The target was a DUF86 domain-containing protein from Sporomusaceae.

Target sequence: MVKRDVLERKLYQIEKSLRKIQVYTSMNYDEFISHPVARDVVEYNLFIIINCMIDIVNHIVADEELGEIDVLSDGFRILSDHGYWTKLQAAIYIKMVAFRNMIAHQYIDVDANVVYMILQEKLKDVETFKQQVIDKI

Starting minibinder sequence: QTFDEILEKALESDDDFDKVIEKLLEMIKEVKDNGGDPDEVRRLEAQLNQFLFLNFFSDDEEQ

Structure prediction before any mutation:
């Protein structure tokens, strides 16, 4: 049985970080790259969001004994096999993990266009992830 | 096994996308640690960023 309070705390953290970056979604690209803090705030909160997603997935896989995890993204594939989301949606989440890995390597600069594109195009996938987890717990 | 060869193989498969990104990051770190040309490091980083950007959208359009 998955511990509901742990998952709810992680989901709340995702919501909190989403609200922090929501204010930047109205910026066009030129505004975003010229802004003194927007990129750093968005990048940092995306990192928090994706780590929470990984934590949620790993807790579910472990508590439900659904398989072995070697790399951070394995849980997303395992949960797709168990009906949490489609293979297409799992691929989207796995690419978010790869983005998080680039941020974690502090000696690599992530291009502003990648950060901006995720802000504009992928927050809906984070909302979908949250709902899919809520529906299954 | 070269950076370009890893990129070409990764473009052919979605499996283990995050593992490919980690491998390429390690290769860039090795170039930096061995006193690599800063312009070459910047070029490799640009290729990695472009690869990530393109892969966010290419799977959504494939039939």
């Amino acid at each position: 049985m998955v511990k509901r309070d742990v998952l709810e705390r992680k989901l709340y953290q995702i919501e909190k970080s989403l609200r922090k970056i929501q204010v930047y979604t109205s910026m066009n690209y030129d505004e975003f790259i010229s802004h003194p803090v927007a990129r750093d705030v968005v990048e940092y909160n995306l990192f928090i969001i994706i780590n929470c997603m990984i934590d949620i997935v790993n807790h579910i896989v472990a508590d439900e004994e659904l398989g072995e995890i070697d790399v951070l993204s394995d849980g997303f594939r395992i949960l797709s096999d168990h009906g949490y989301w489609t293979k297409l949606q799992a691929a989207i989440y796995i690419k978010m993990v790869a983005f998080r890995n680039m941020i974690a390597h502090q000696y690599i600069d992530v291009d502003a266009n990648v950060v901006y594109m995720i802000l504009q195009e992928k927050l809906k996938d984070v909302e979908t992830f949250k709902q899919q987890v809520i529906d299954k717990i | 096994q070269t950076f370009d060869e890893i990129l070409e193989k990764a473009l052919e498969s979605d499996d283990d996308f995050d593992k490919v990104i980690e491998k390429l990051l390690e290769m860039i770190k090795e170039v930096k640690d061995n006193g690599g040309d800063p312009d070459e490091v910047r070029r490799l980083e640009a290729q990695l960023n472009q690869f990530l950007f393109l892969n966010f959208f290419s799977d959504d359009e494939e039939q």

Every structure and binding outcome described here was predicted by computation, and none was measured.

The first variant carried the binder edits Asp15Met and Ile21Val and was predicted to bind better. Asp15, a loop residue, had made no steady contact, whereas Met15 lay against the target's Arg77, Ala90, Ala91 and Ile94 and formed a backbone hydrogen bond to Arg77. Val21, in helix 2, kept target Ala98 but lost Met102. Covering a largely nonpolar patch with methionine was the likelier benefit, although it was not tested alone. This variant became the baseline.

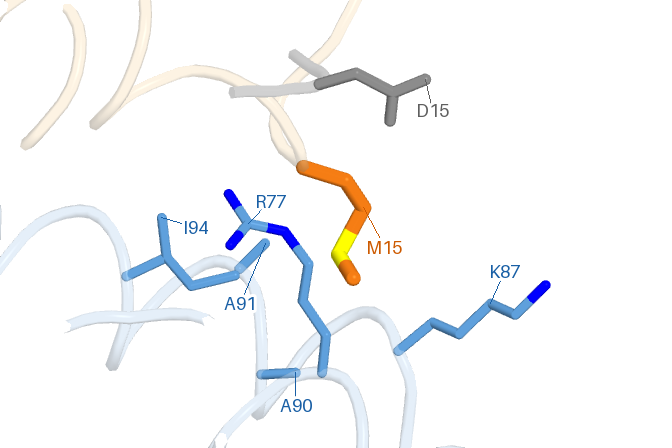
Asp15Met beside target Arg77, Ala90, Ala91 and Ile94, with the old side chain gray, the new one orange and target residues blue. Throughout, dashed lines are the polar contacts of just the one model drawn; the text goes by what most predictions agree on, which may be fewer bonds.

With Asp14Asn, Asp16Gln and Asp18Ser, the modelled interaction got weaker. The complex could not be placed reliably. In the baseline, binder Asp14 and Asp18 had formed salt bridges with target Lys95 and Arg77, respectively, so removing their charges may have contributed.

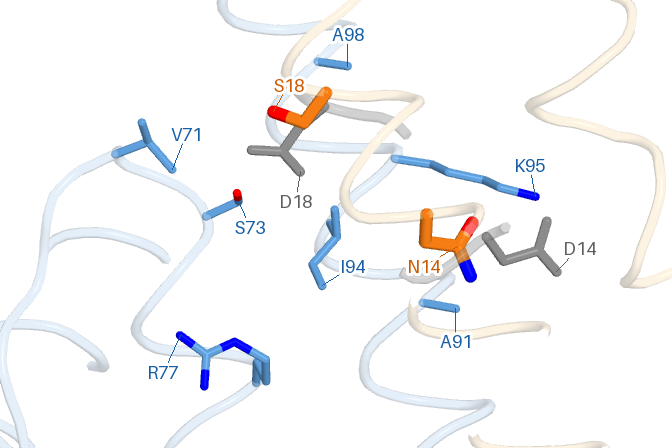
Asp18Ser and Asp14Asn with target Ser73, Arg77 and Lys95.

Leu25Phe and Lys29Glu, both in helix 2, were together expected to reduce affinity. No dependable pose emerged. Binder Leu25 had nestled against target Met102, His105 and Ile108, where a rigid ring may have fitted poorly, and Lys29 had rested on target Tyr107.

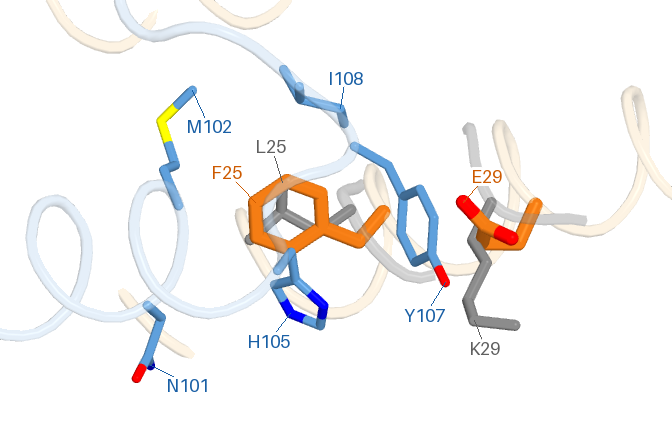
Leu25Phe and Lys29Glu with target Met102, His105, Tyr107 and Ile108.

Predicted binding was much weaker with Asp14Arg, Asp16Glu, Ile28Ser and Lys29Leu. The binding mode was uncertain, but Arg14 put a positive charge where aspartate had paired with target Lys95, and repulsion was one possible cause.

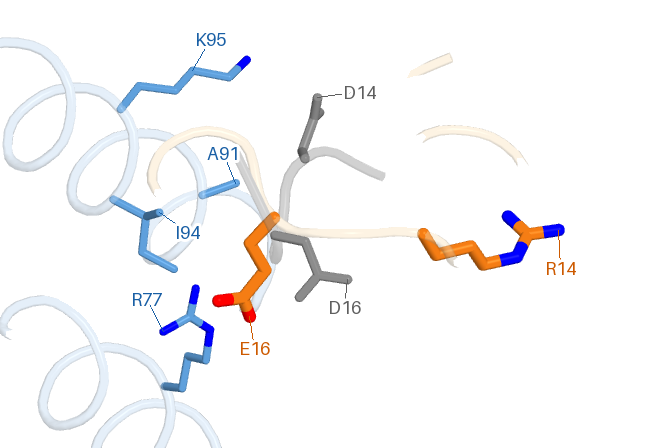
Asp14Arg and Asp16Glu, laid onto the baseline pose, near target Arg77 and Lys95.

A variant combining Asp14Glu, Glu22Lys and Lys29Asn was predicted to bind worse. Its position on the target was unresolved. Glu14 preserved the negative charge, but the other edits replaced binder residues that had hydrogen-bonded to target His105 and touched Tyr107.

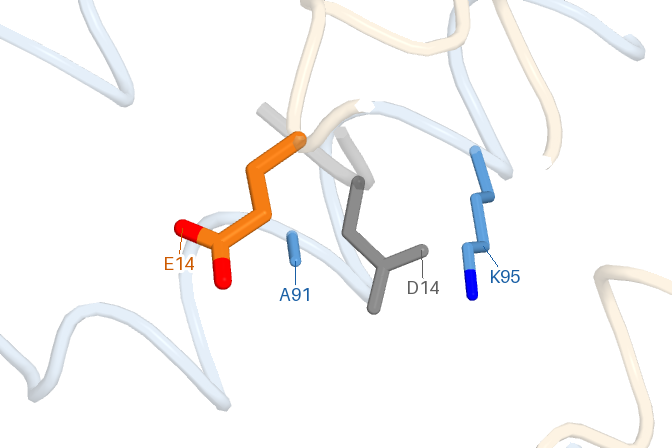
Asp14Glu, laid onto the baseline pose, near target Ala91 and Lys95.

The single edit Leu52Met, in helix 3, was expected to enhance affinity. Leucine had contacted the target's Phe99, Met102 and Val114; methionine kept Phe99 and Met102 and reached Ala98 in place of Val114. Its flexible, unbranched chain probably fitted this hydrophobic surface better. The edit was carried forward.

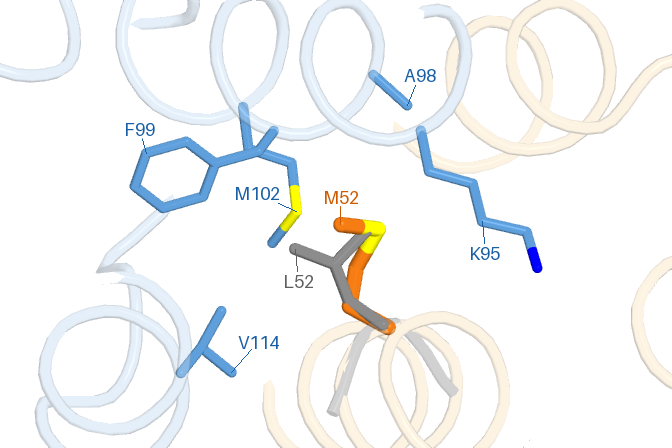
Leu52Met among target Ala98, Phe99, Met102 and Val114.

The modelled interaction got stronger with Asp16Glu, Leu25Met, Phe57His and Asp60Arg. Binder Met25 kept the leucine's neighbours, while Glu16 lost a salt bridge to target Arg77 and His57 gave up most of the phenylalanine's packing. Position 60 exchanged a salt bridge with target Lys122 for one with Glu121, though it came near the like-charged Lys124. These mixed changes did not clearly explain the gain. All four edits entered the baseline.

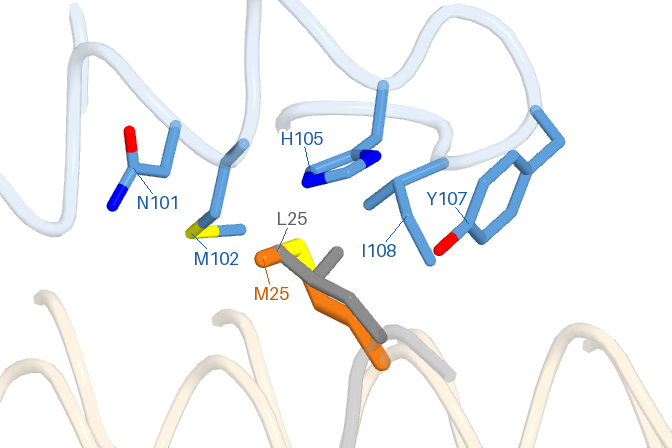
Leu25Met with target Asn101, Met102, His105 and Ile108.

Asp14Pro with Asn55Ser gave stronger predicted binding. Binder Pro14 lost the salt bridge to target Lys95 and only grazed Ala91 and Ile94, while Ser55 preserved a backbone hydrogen bond to Lys95. Proline may have stiffened the loop bearing Met15, and the negative charge at position 14 was evidently dispensable. Both edits were kept.

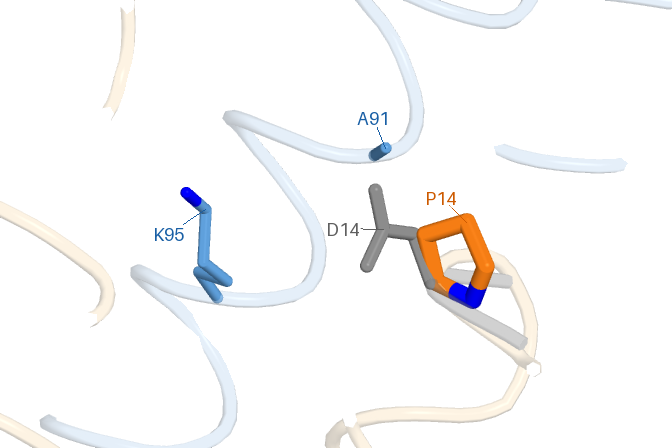
Asp14Pro near target Ala91 and Lys95.

Met52Leu, Asp59His and Glu62Arg left predicted binding about the same. Binder Leu52 retained only target Val114, and His59 lost salt bridges to Lys95 and Lys122. Removing Glu62 from the vicinity of target Asp125, along with a new salt bridge between binder Lys19 and target Asp74, may have compensated. The baseline was unchanged.

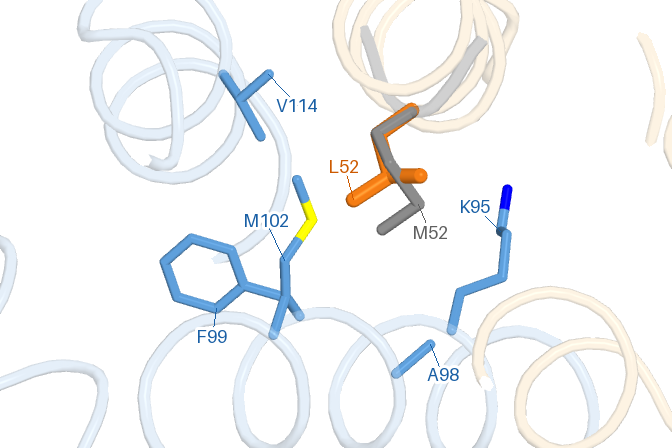
Met52Leu with target Ala98, Phe99, Met102 and Val114.

The variant with Asp18Glu, Ser55Leu and Glu61Val was predicted to bind worse. Binder Glu18 traded the salt bridge with target Arg77 for hydrogen bonds to the Leu72 backbone and Asn101, while still bonding to Ser73. Leu55 added contact with target Lys95, and Val61 lost a faint touch on Leu88. The contacts offered no clear culprit, though binder Met15 lost its hydrogen bond to Arg77.

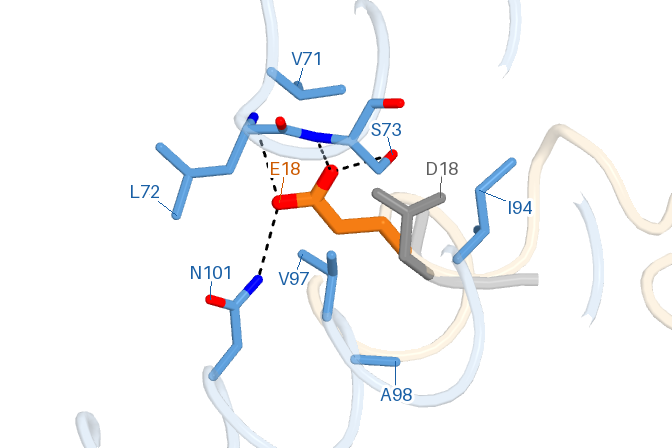
Asp18Glu with target Val71, Leu72, Ser73, Val97 and Asn101.

Val21Pro, Glu22Tyr, Ile28Phe and Asn49Met were expected to reduce affinity sharply. No reliable complex was obtained. Proline could have distorted helix 2, and methionine could not reproduce binder Asn49's hydrogen bonds to the backbone of target Asp109 and Asp111.

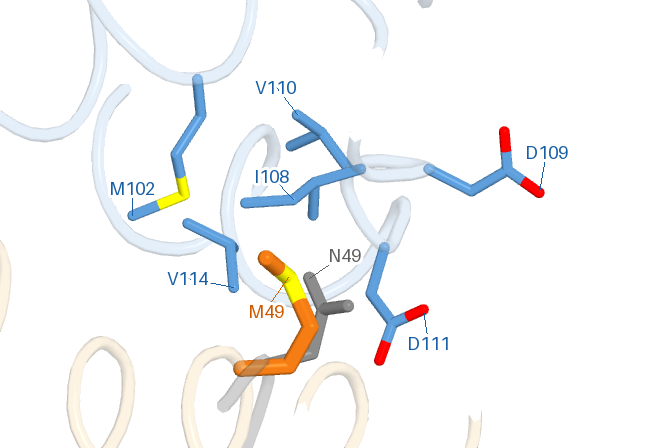
Asn49Met beside target Asp109, Val110 and Asp111.

Predicted binding was weaker after Glu22Gln and Ser55Asn. Binder Gln22 lost the hydrogen bond to target His105 and merely brushed that region, while Asn55 kept the backbone bond to Lys95. Binder Met15 and Asp18 also lost their polar links to target Arg77, suggesting that the effects spread beyond the edited sites.

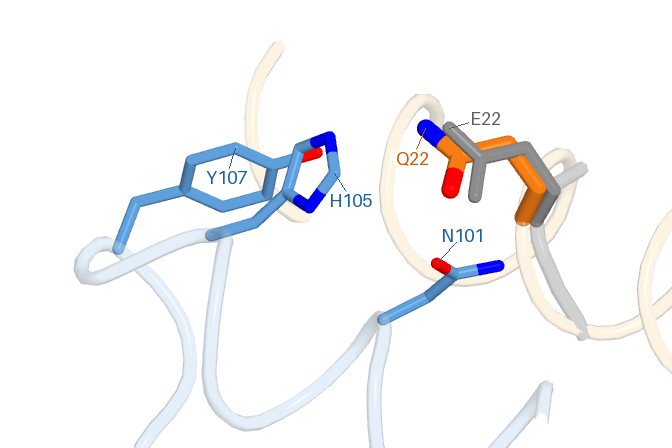
Glu22Gln near target Asn101, His105 and Tyr107.

Ala10Gly, Asp18Glu and Lys19Arg made the modelled interaction stronger. Binder position 10, in helix 1, stayed clear of the target, and Glu18 again bonded to target Leu72, Ser73 and Asn101. Lys19 had sat near the like-charged target Arg77, whereas Arg19 formed salt bridges with Asp70 and Asp74 and leaned on Val71. Since Glu18 had also appeared in a weaker variant, its benefit, if any, probably depended on the accompanying edits. This variant became the baseline.

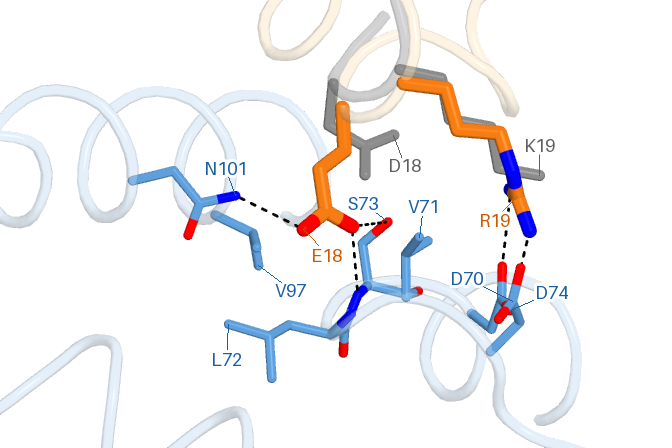
Asp18Glu and Lys19Arg with target Asp70, Val71, Ser73, Asp74 and Asn101.

With Met25Leu and Phe56Gln, the binder was predicted to bind far worse. Leu25 kept most contacts and had been present in earlier baselines, which pointed to position 56. The phenylalanine had lain among target Lys95, Met96, Phe99, Ile118 and Lys122. Glutamine made hydrogen bonds but abandoned Met96, Phe99 and Ile118, probably a poor exchange in so hydrophobic a site. Binder Met15 also lost much of its packing.

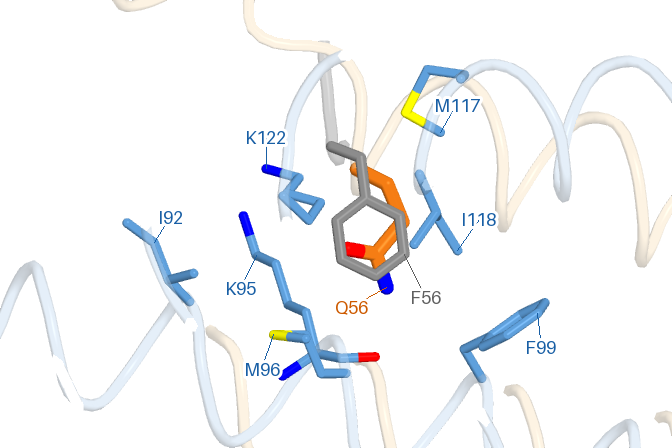
Phe56Gln among target Lys95, Met96, Phe99, Ile118 and Lys122.

Met25Ile, Lys29Leu and Phe53Tyr produced no appreciable change in expected affinity. Binder Ile25 still touched target Met102, His105 and Ile108, Leu29 shifted from Tyr107 to Ile108, and Tyr53 kept Asn113, Val114 and Met117. Nonpolar contact was thus broadly preserved. The edits were not adopted.

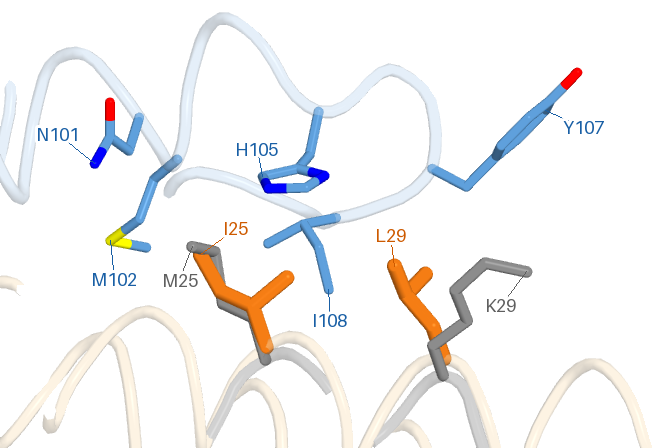
Met25Ile and Lys29Leu with target Met102, His105, Tyr107 and Ile108.

The modelled interaction became much weaker with Glu18Leu, Glu22Arg and Lys29Tyr. Binder Leu18 touched target Ile94 and Ala98 but could not supply the glutamate's hydrogen bonds, and Arg22 lost those to Asn101 and His105. Tyr29 gained a bond to His105, apparently too little to offset these losses and the reduced packing of binder Met15.

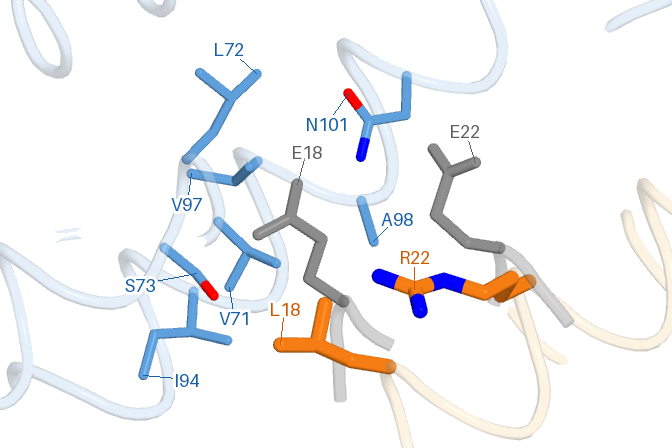
Glu18Leu and Glu22Arg with target Ser73, Ile94, Ala98 and Asn101.

For Val21Glu with Met52Gln, predicted binding was far weaker. The pose could not be established. Both original binder residues had covered target Ala98 and Met102, so the edits probably forced polar groups onto a hydrophobic surface.

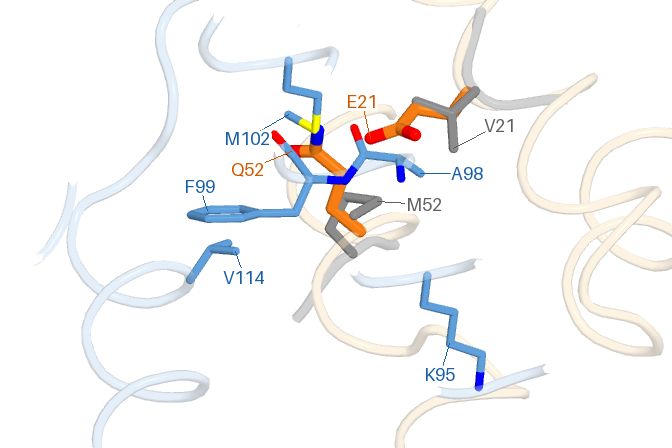
Met52Gln and Val21Glu, laid onto the baseline pose, with target Ala98, Phe99 and Met102.

Phe17Thr, Glu22Asn and His57Leu were expected to enhance affinity. Binder Thr17 kept target Lys95 but lost Ala98, Asn22 bonded to Asn101 but no longer to His105, and Leu57 remained against Met117. Leucine may have suited that nonpolar neighbour, and binder Pro14 settled onto target Ala91, but the contacts explained little of the gain. These edits were kept.

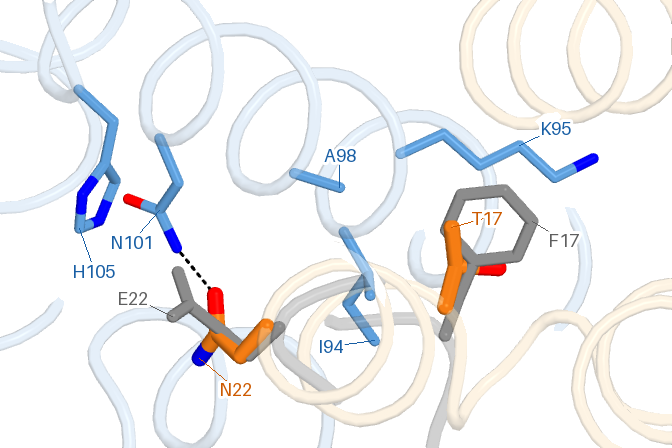
Phe17Thr and Glu22Asn with target Lys95, Ala98, Asn101 and His105.

That variant was the best overall, with a confidently modelled interface and far stronger predicted binding than the starting design.

Final sequence: QTFDEILEKGLESPMETERVVNKLMEMIKEVKDNGGDPDEVRRLEAQLNQFMFLSFLSDREEQ

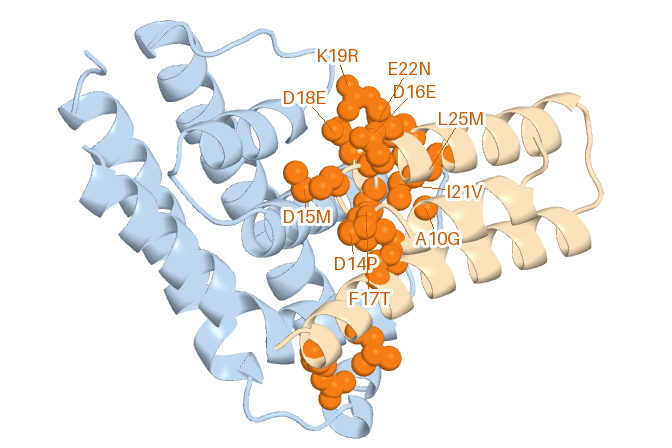
The final complex, with the target pale blue, the binder pale orange and side chains that differ from the start as orange spheres.

The predictions favored a hydrophobic centre, with binder Val21, Met25, Met52 and Phe56 covering target Met96, Ala98, Phe99, Met102, Ile108 and Ile118, and Met15 reaching the patch at Ala90, Ala91 and Ile94. Only methionine at position 52 was supported by an isolated edit. Position 25 accepted several aliphatic side chains, and position 53 either phenylalanine or tyrosine.

Around this centre, the favored designs matched the target's polar groups: binder Glu18 and Asn22 at target Ser73 and Asn101, Arg19 at Asp74, and Asn49 at the backbone of Asp109 and Asp111. The salt bridges of binder positions 14 and 16 were expendable. The predictions argued against polar replacements at binder positions 21, 52 and 56, proline within helix 2, a positive charge at 22, and loss of hydrogen bonding at 18 or 49, although each was tested only alongside other edits.